Scientist: The target is gluconokinase from Pristionchus: MQMNWDTVVIMGVSGCGKSSVAEEISRRSQWAMIEGDRFHSVENIEKMKKGIPLDDFDRFPWLKSIREEISRYATVIVSCSALKQSYRQILGEGRISLFVFLDVSKEDLLRRLETRNGHFFPTSLLDSQLSSLQRPTEEENALTITVQQFTPIESIVDRILEYLKC

The starting nanobody, numbered sequentially along its chain, is: QVKLQQSGGGLVQPGGSLRLSCAASESILRFLALGWYRQAPGNQRELVATIYANGEIKYADSVKGRFTISRDNAKNTVYLQMNNLEPGDTAVYYCNLERLDRGGRLVDYWGQGTQVTVSS

Modelled complex:
């Protein structure tokens, strides 16, 4: 069955390459792009400054703000972690949305974060995201892409664009 | 490495005006907050004004109505227009840009600072 996708959400944990993949899809498709992190409230940003983790009460208004922005476009690419099914339901409401999960192993995520800047990155933050992750099911409109250490962004984007034609 | 280059400070009489500029080496659309802070000798650095990515703007109470923060996305520059300056505005002014790094931590980038002196 061919779907007339109007929204593509690039999802995954921090460090998986969501924004880079979304930017490249947007450049090649000419679809508008929404960077979900830009929609955090002042309150959420202040919590981040203090190192306080965001919870669902913090995230739901944020996700609804992204969903409102989606309504401005006939077609759009969204970068958003979207780790829980309830988050994906908010983002996709009233749209024909494909959720593309960039699946990067914990080992590869740690490698990416440690070699960048030389700073120690606390595994507790990564572990929290991984434990919160509810992988998309087959009943969801989702495409899982396994990303390996040297997978080029162009290869990932090629696969996504080919999927959109089907 | 994001680099921030500030300009526009100096000496001015009370009631005068100055405009500070902060040019970033990459797109300012990548940042969650764009702001100005100031520090007088012996004091802690304090917030002056912030533009958030969602469009909200906050000012310190002491500068409301006198200072205006703005941005030029094409030039990757943040501005602070300072009107009706008072001796209490004398400080080193710093631009500050904040974003999430790839690991999800909020990271600050600071300009080099520029002196603003208000004296009769």
């Amino acid at each position: 069955m061919q779907m007339n996708w109007d929204t593509v959400v690039i999802m995954g944990v921090s460090g998986c390459g969501k924004s880079s993949v979304a930017e490249e899809i947007s450049r090649r498709s000419q679809w508008a792009m929404i960077e979900g992190d830009r929609f955090h409230s002042v309150e959420n940003i202040e919590k981040m400054k203090k190192g306080i983790p965001l919870d669902d009460f913090d995230r739901f208004p944020w996700l609804k703000s992204i969903r409102e922005e989606i309504s401005r476009y006939a077609t759009v690419i969204v970068s958003c972690s979207a780790l829980k099914q309830s988050y994906r339901q908010i983002l996709g409401e009233g749209r024909i949305s494909l959720f593309v999960f960039l699946d990067v192993s914990k080992e590869d995520l740690l490698r990416r974060l440690e070699t960048r800047n030389g700073h120690f990155f606390p595994t507790s933050l990564l572990d929290s995201q991984l434990s919160s992750l509810q992988r998309p099911t087959e009943e969801e409109n989702a495409l899982t892409i396994t990303v390996q250490q040297f997978t080029p962004i162009e290869s990932i984007v090629d696969r996504i664009l080919e999927y959109l034609k089907c | 490495q994001v680099k921030l280059q500030q300009s526009g400070g100096g000496l001015v009489q009370p009631g005068g005006s100055l405009r500070l500029s902060c040019a970033a080496s990459e797109s300012i659309l990548r940042f969650l907050a764009l702001g100005w802070y100031r520090q007088a000798p012996g004091n802690q650095r304090e917030l002056v004004a912030t533009i958030y990515a969602n469009g909200e703007i906050k000012y310190a109470d002491s500068v409301k109505g006198r200072f205006t923060i703005s941005r030029d996305n094409a030039k990757n520059t943040v501005y602070l227009q300072m009107n009706n300056l008072e001796p209490g505005d004398t400080a080193v002014y710093y631009c500050n840009l904040e974003r999430l790094d790839r690991g999800g931590r909020l990271v600050d980038y600071w300009g080099q600072g520029t002196q603003v002196t208000v004296s009769s």

Colleague: All structures and binding effects here are computed, and would take experiments to confirm.

Scientist: The binder's Glu56, in CDR2, rests against the target's Val42. What comes of mutating glutamate 56 to serine?

Colleague: The mutant comes out behind the starting design in the prediction. Serine hardly reaches Val42, so the longer side chain probably supplies useful packing.

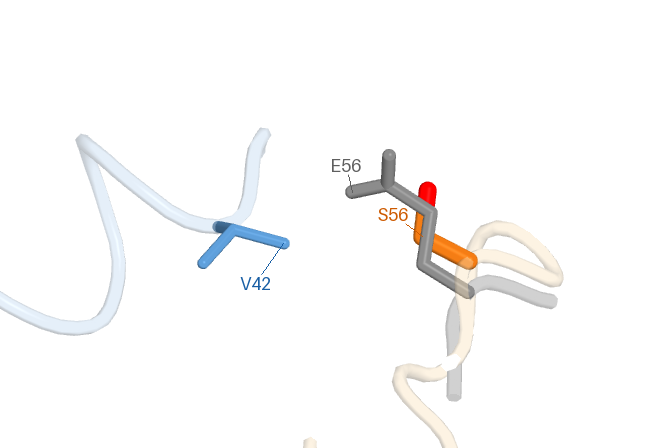
Glutamate 56 to serine beside the target's Val42, with the old side chain gray, the new one orange and target residues blue. Only one of the repeated predictions is pictured each time, with dashes for its possible hydrogen bonds; some don't hold up in repeat predictions, and the text doesn't count them.

Scientist: In CDR3, Leu100 packs against the target's Asp37, and Asp101 grazes its Arg116. What about leucine 100 to isoleucine with aspartate 101 to glutamate?

Colleague: Together they are expected to hurt badly. No reliable pose emerges, so contacts cannot explain the loss, and neither mutation can be singled out.

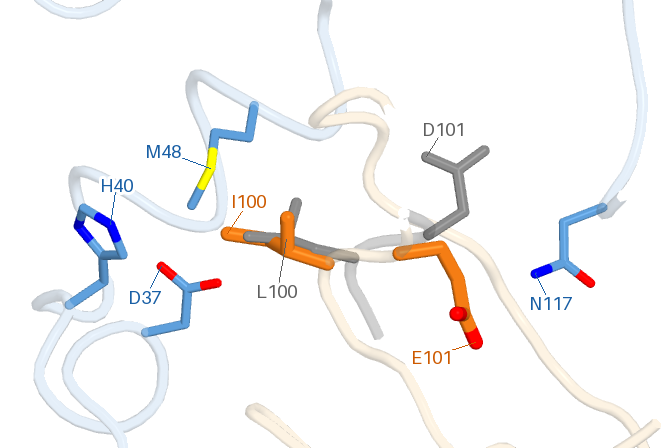
Leucine 100 to isoleucine and aspartate 101 to glutamate, with the target's Asp37, His40, Met48 and Asn117.

Scientist: And asparagine 54 to glutamate? This CDR2 residue lightly contacts the target's Arg38, His40, Ser41 and Val42.

Colleague: That mutant is predicted to bind far more weakly, and its placement is uncertain. A longer, charged side chain may fit poorly against this stretch.

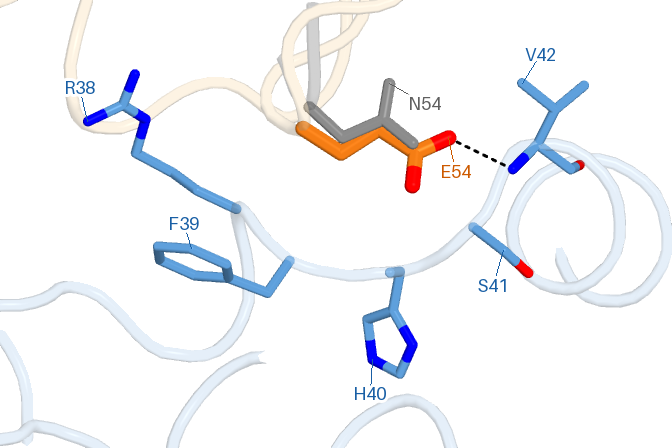
Asparagine 54 to glutamate, near target residues Arg38 through Val42.

Scientist: Phe31 in CDR1 only brushes the target's Arg38. How does phenylalanine 31 to tyrosine fare?

Colleague: It comes out ahead in the prediction and becomes the incumbent, the design that further mutations build on. Tyrosine keeps the ring and adds a hydroxyl, but its contact with Arg38 is just as faint, leaving the gain unexplained.

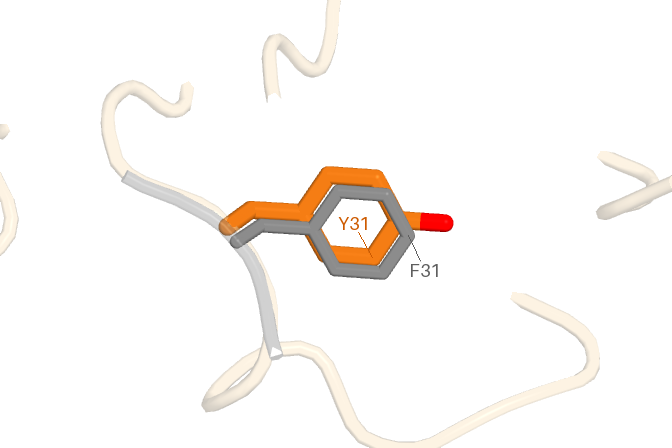
Phenylalanine 31 to tyrosine, with no target residue close enough to draw.

Scientist: Back at Asn54, which skims the target around His40, what does asparagine 54 to glutamine do?

Colleague: It falls far behind in the prediction, with no dependable pose. Glutamine is neutral, so charge alone cannot explain both substitutions here. Their shared extra methylene is the likelier problem.

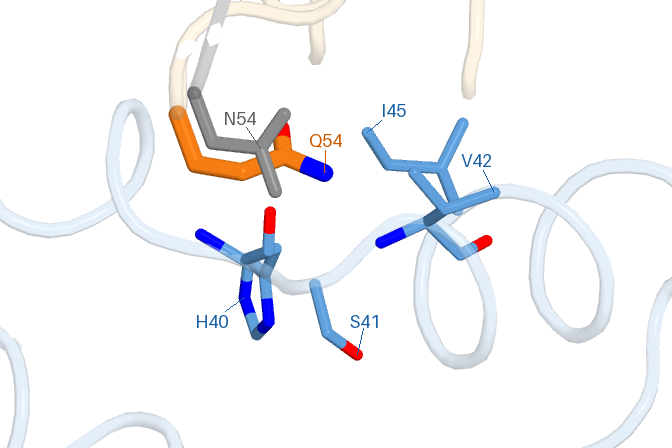
Asparagine 54 to glutamine, with the target's His40, Ser41, Val42 and Ile45.

Scientist: CDR3's Arg102 lies at the fringe of the target's Ser14, Gly15, Leu113 and Arg116. What about arginine 102 to aspartate?

Colleague: Much weaker binding is predicted. An acid near Arg116 sounds complementary, but the complex cannot be modelled with confidence, so the cause stays open.

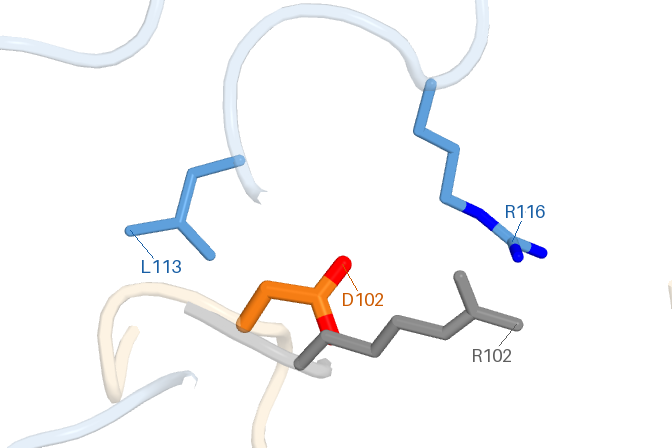
Arginine 102 to aspartate, laid onto the earlier design's pose beside the target's Leu113 and Arg116.

Scientist: Glu98 in CDR3 lies against the target's Lys49 and forms a salt bridge with it. What follows from glutamate 98 to phenylalanine?

Colleague: It is expected to hurt. The ring packs against the target's Ile45, Met48 and Lys49, and the binder's Asp101 gains a salt bridge to Arg116. However, Lys49 loses both its charged partner and its packing with the binder's Leu106, which apparently outweighs those gains.

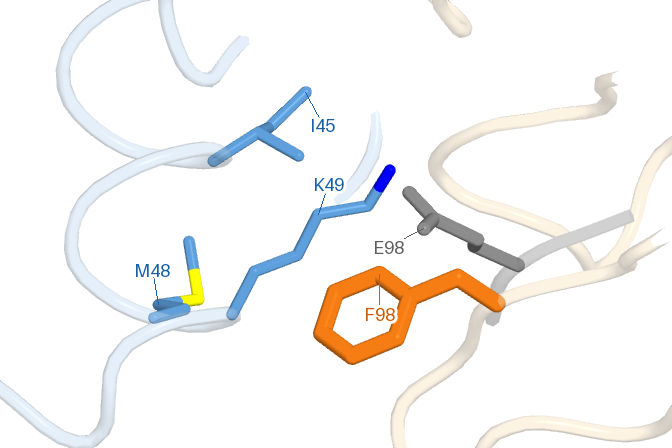
Glutamate 98 to phenylalanine, with the target's Ile45, Met48 and Lys49.

Scientist: That Leu106, also in CDR3, sits on the target's Met48 and Lys49. How about leucine 106 to phenylalanine?

Colleague: This mutant is predicted to bind more tightly, so Phe106 joins Tyr31 in the incumbent. The ring keeps both contacts and reaches the target's Ile45, while the binder's Leu100 now meets Met48. A broader side chain probably covers this largely nonpolar helical surface better.

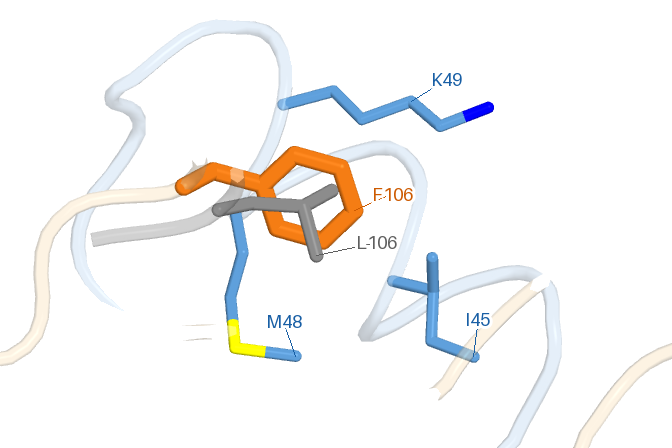
Leucine 106 to phenylalanine, with the target's Ile45, Met48 and Lys49.

Scientist: Phe106 now covers that patch, and CDR2's Ala53 nestles against the target's Arg38. What about alanine 53 to aspartate plus phenylalanine 106 to tryptophan?

Colleague: The pair lands far behind in the prediction. Tryptophan keeps the same partners, but Asp53 scarcely meets Arg38, and CDR1's Leu29 and Leu32 lose their packing on the target's Arg38 and Asp37, respectively. That suggests trouble around position 53, though either mutation could be responsible.

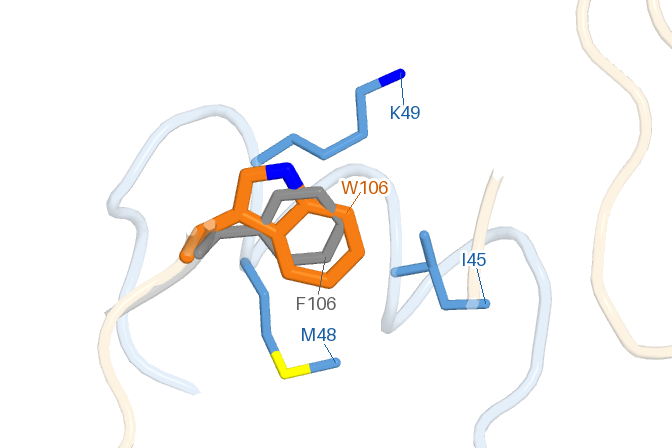
Phenylalanine 106 to tryptophan, with the target's Ile45, Met48 and Lys49.

Scientist: The binder's Tyr31 has only a glancing contact with the target's Arg38. Does tyrosine 31 to histidine matter?

Colleague: Predicted binding is weaker. Histidine is similarly peripheral, but elsewhere the binder loses Leu29's packing on Arg38, Tyr52's hydrogen bond to Glu46 and Phe106's packing on Ile45. Position 31 may act indirectly, by influencing how the loops sit.

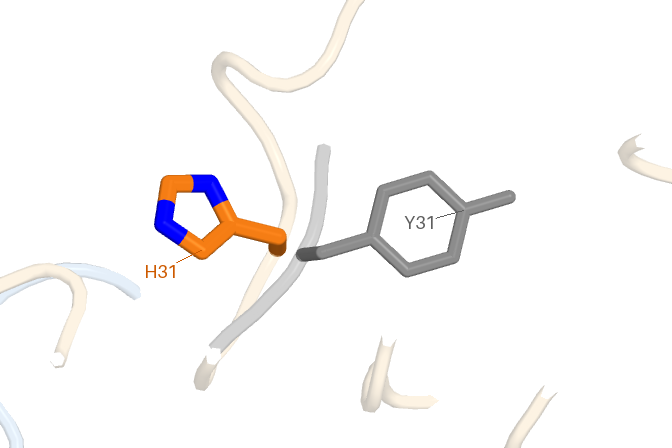
Tyrosine 31 to histidine, with no target residue near enough to show.

Scientist: Tyr52 in CDR2 leans on the target's Val42 and Ile45 and hydrogen-bonds to Glu46. What happens with tyrosine 52 to leucine?

Colleague: It is expected to hurt greatly, and no trustworthy pose results. Leucine is hydrophobic, but presumably cannot replace the ring's flat surface and polar tip.

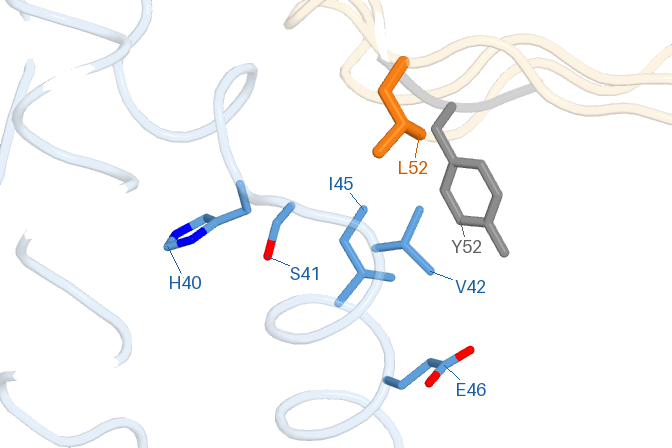
Tyrosine 52 to leucine, with target residues including Val42, Ile45 and Glu46.

Scientist: In CDR3, Arg105 skirts the target's Asn117, Pro122 and Leu125, while Phe106 covers Ile45, Met48 and Lys49. What of arginine 105 to leucine with phenylalanine 106 to tyrosine?

Colleague: They are expected to help, and both enter the incumbent. Tyr106 packs against the same residues, and Leu105 just grazes the target's Arg116 and Leu125. Removing a positive charge near Arg116 might contribute, as might the new hydroxyl, but the contacts do not settle it.

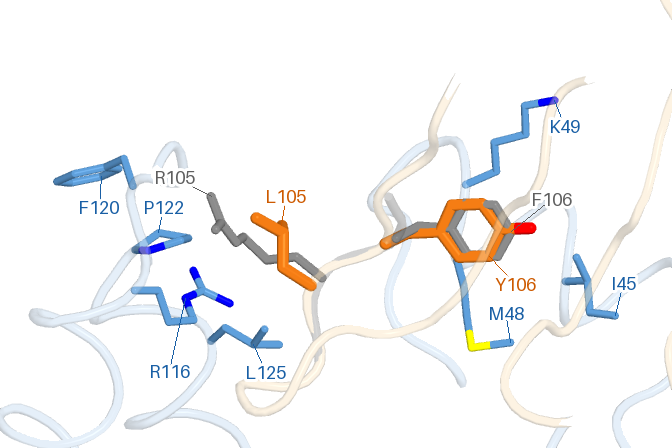
Arginine 105 to leucine and phenylalanine 106 to tyrosine, with target residues including Ile45, Met48, Lys49, Arg116 and Leu125.

Scientist: In this incumbent, Arg102 makes a backbone-to-backbone hydrogen bond with the target's Gly15. How does arginine 102 to aspartate do here?

Colleague: It comes out behind in the prediction. Asp102 keeps that bond and adds packing and a salt bridge with the target's Arg116, while the binder's Leu32 reaches Ile45. Yet the binder's Asn54 loses its hydrogen bond to the target's His40 backbone. Perhaps the local gain comes at a cost to CDR2's fit.

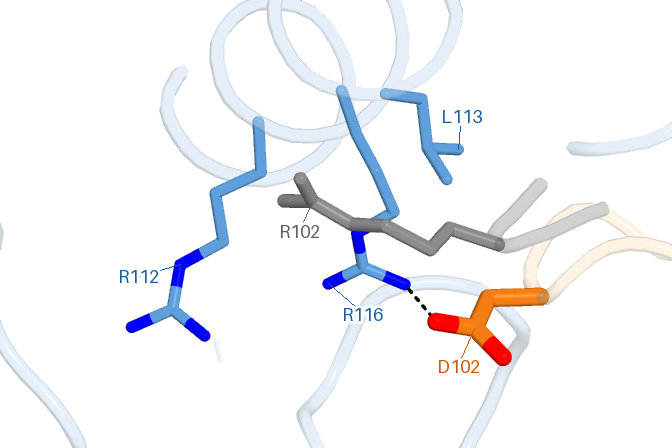
Arginine 102 to aspartate, with the target's Arg112, Leu113 and Arg116.

Scientist: Suppose arginine 102 to aspartate comes with tyrosine 106 to phenylalanine, changing both the residue bonded to the target's Gly15 and the ring over its Ile45, Met48 and Lys49?

Colleague: That mutant is predicted to bind much more weakly. Phe106 retains the patch and Asp102 pairs with Arg116, but the Gly15 bond disappears, as do the binder's Asn54 bonds to the Arg38 and His40 backbones. The target's Asp37 trades Leu32 for Leu100 as its packing partner. Since aspartate alone costs less, Tyr106's hydroxyl seems useful, at least alongside Asp102.

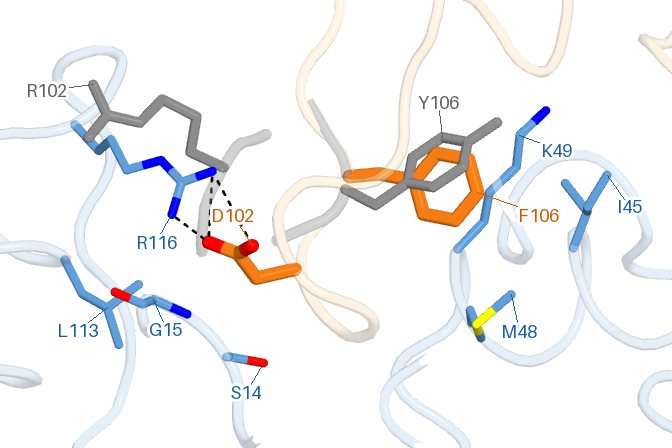
Arginine 102 to aspartate and tyrosine 106 to phenylalanine, with the old binder laid onto the new pose near the target's Gly15, Ile45, Met48, Lys49 and Arg116.

Scientist: What about alanine 53 to serine, where the binder's methyl group meets the target's Arg38?

Colleague: The two are about level in the prediction, so the incumbent keeps alanine. Serine preserves the packing and hydrogen-bonds to Arg38's backbone, and the binder's Leu32 picks up Ile45, but Asn54's bond to the target's His40 goes. The changes may simply cancel.

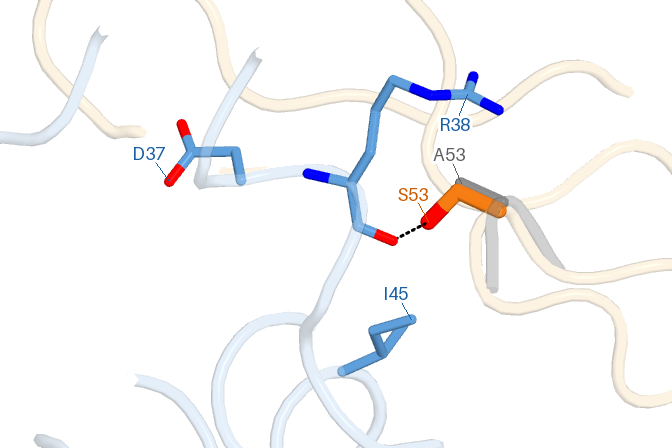
Alanine 53 to serine, with the target's Asp37, Arg38 and Ile45.

Scientist: The binder's Leu105 makes only slight contact with the target's Arg116 and Leu125. And leucine 105 to asparagine?

Colleague: That is expected to hurt. Asparagine sits loosely by the target's Phe121, Pro122 and Leu125, and the binder's Asn54 again loses its His40 bond. These nonpolar neighbors may suit leucine better than a polar side chain.

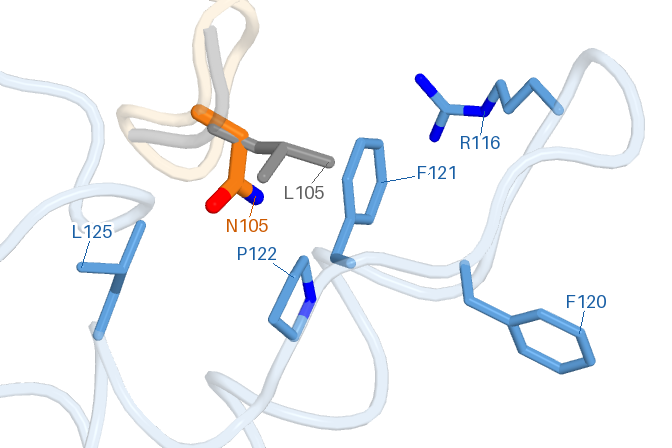
Leucine 105 to asparagine, with target residues including Arg116, Phe121, Pro122 and Leu125.

Scientist: The binder's Tyr52 still rests on the target's Val42 and Ile45. What does tyrosine 52 to arginine give?

Colleague: Far weaker predicted binding, without a credible pose. Arginine could in principle pair with the target's Glu46, but like leucine it lacks the aromatic ring this surface appears to prefer.

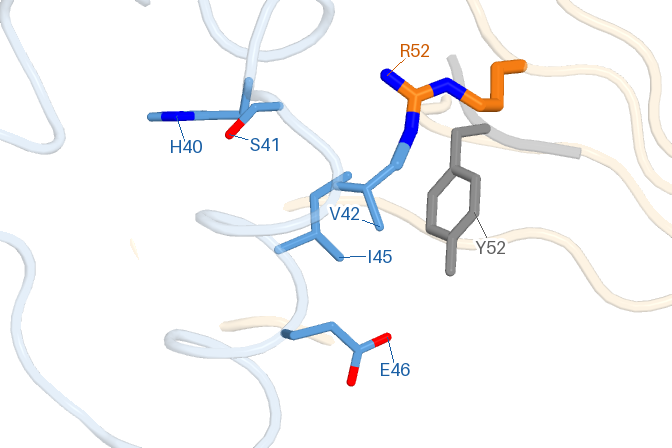
Tyrosine 52 to arginine, with target residues including Val42, Ile45 and Glu46.

Scientist: Which design is best overall?

Colleague: The one carrying phenylalanine 31 to tyrosine, arginine 105 to leucine and leucine 106 to tyrosine. It comes out far ahead of the start in the prediction, with a confidently modelled interface. Its sequence is: QVKLQQSGGGLVQPGGSLRLSCAASESILRYLALGWYRQAPGNQRELVATIYANGEIKYADSVKGRFTISRDNAKNTVYLQMNNLEPGDTAVYYCNLERLDRGGLYVDYWGQGTQVTVSS

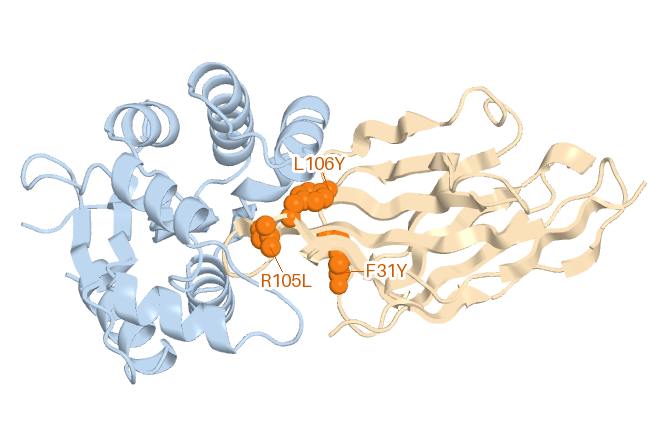
The final complex, with the target pale blue, the binder pale orange and side chains that differ from the start as orange spheres.

Scientist: So what does this target want from a binder?

Colleague: The predictions favor aromatic rings on the target's helix from Val42 to Lys49: the binder's Tyr52 over Val42 and Ile45, and Tyr106 over Ile45, Met48 and Lys49. Beside them, they favor Glu98 pairing with Lys49 and Glu56 reaching Val42. Near the target's Arg38 and His40, they prefer alanine or serine at binder position 53 and asparagine at 54, bonding to the target's backbone. At the binder's edges they favor Tyr31 and a nonpolar Leu105, despite little direct contact. The best model also keeps Leu100 against the target's Met48, Asp101 paired with its Arg116, and Arg102 bonded to its Gly15.

They argue against lengthening residue 54, shortening 56, removing the ring at 52, trading Glu98's salt bridge for packing, or placing aspartate at 102, even when it makes a new salt bridge.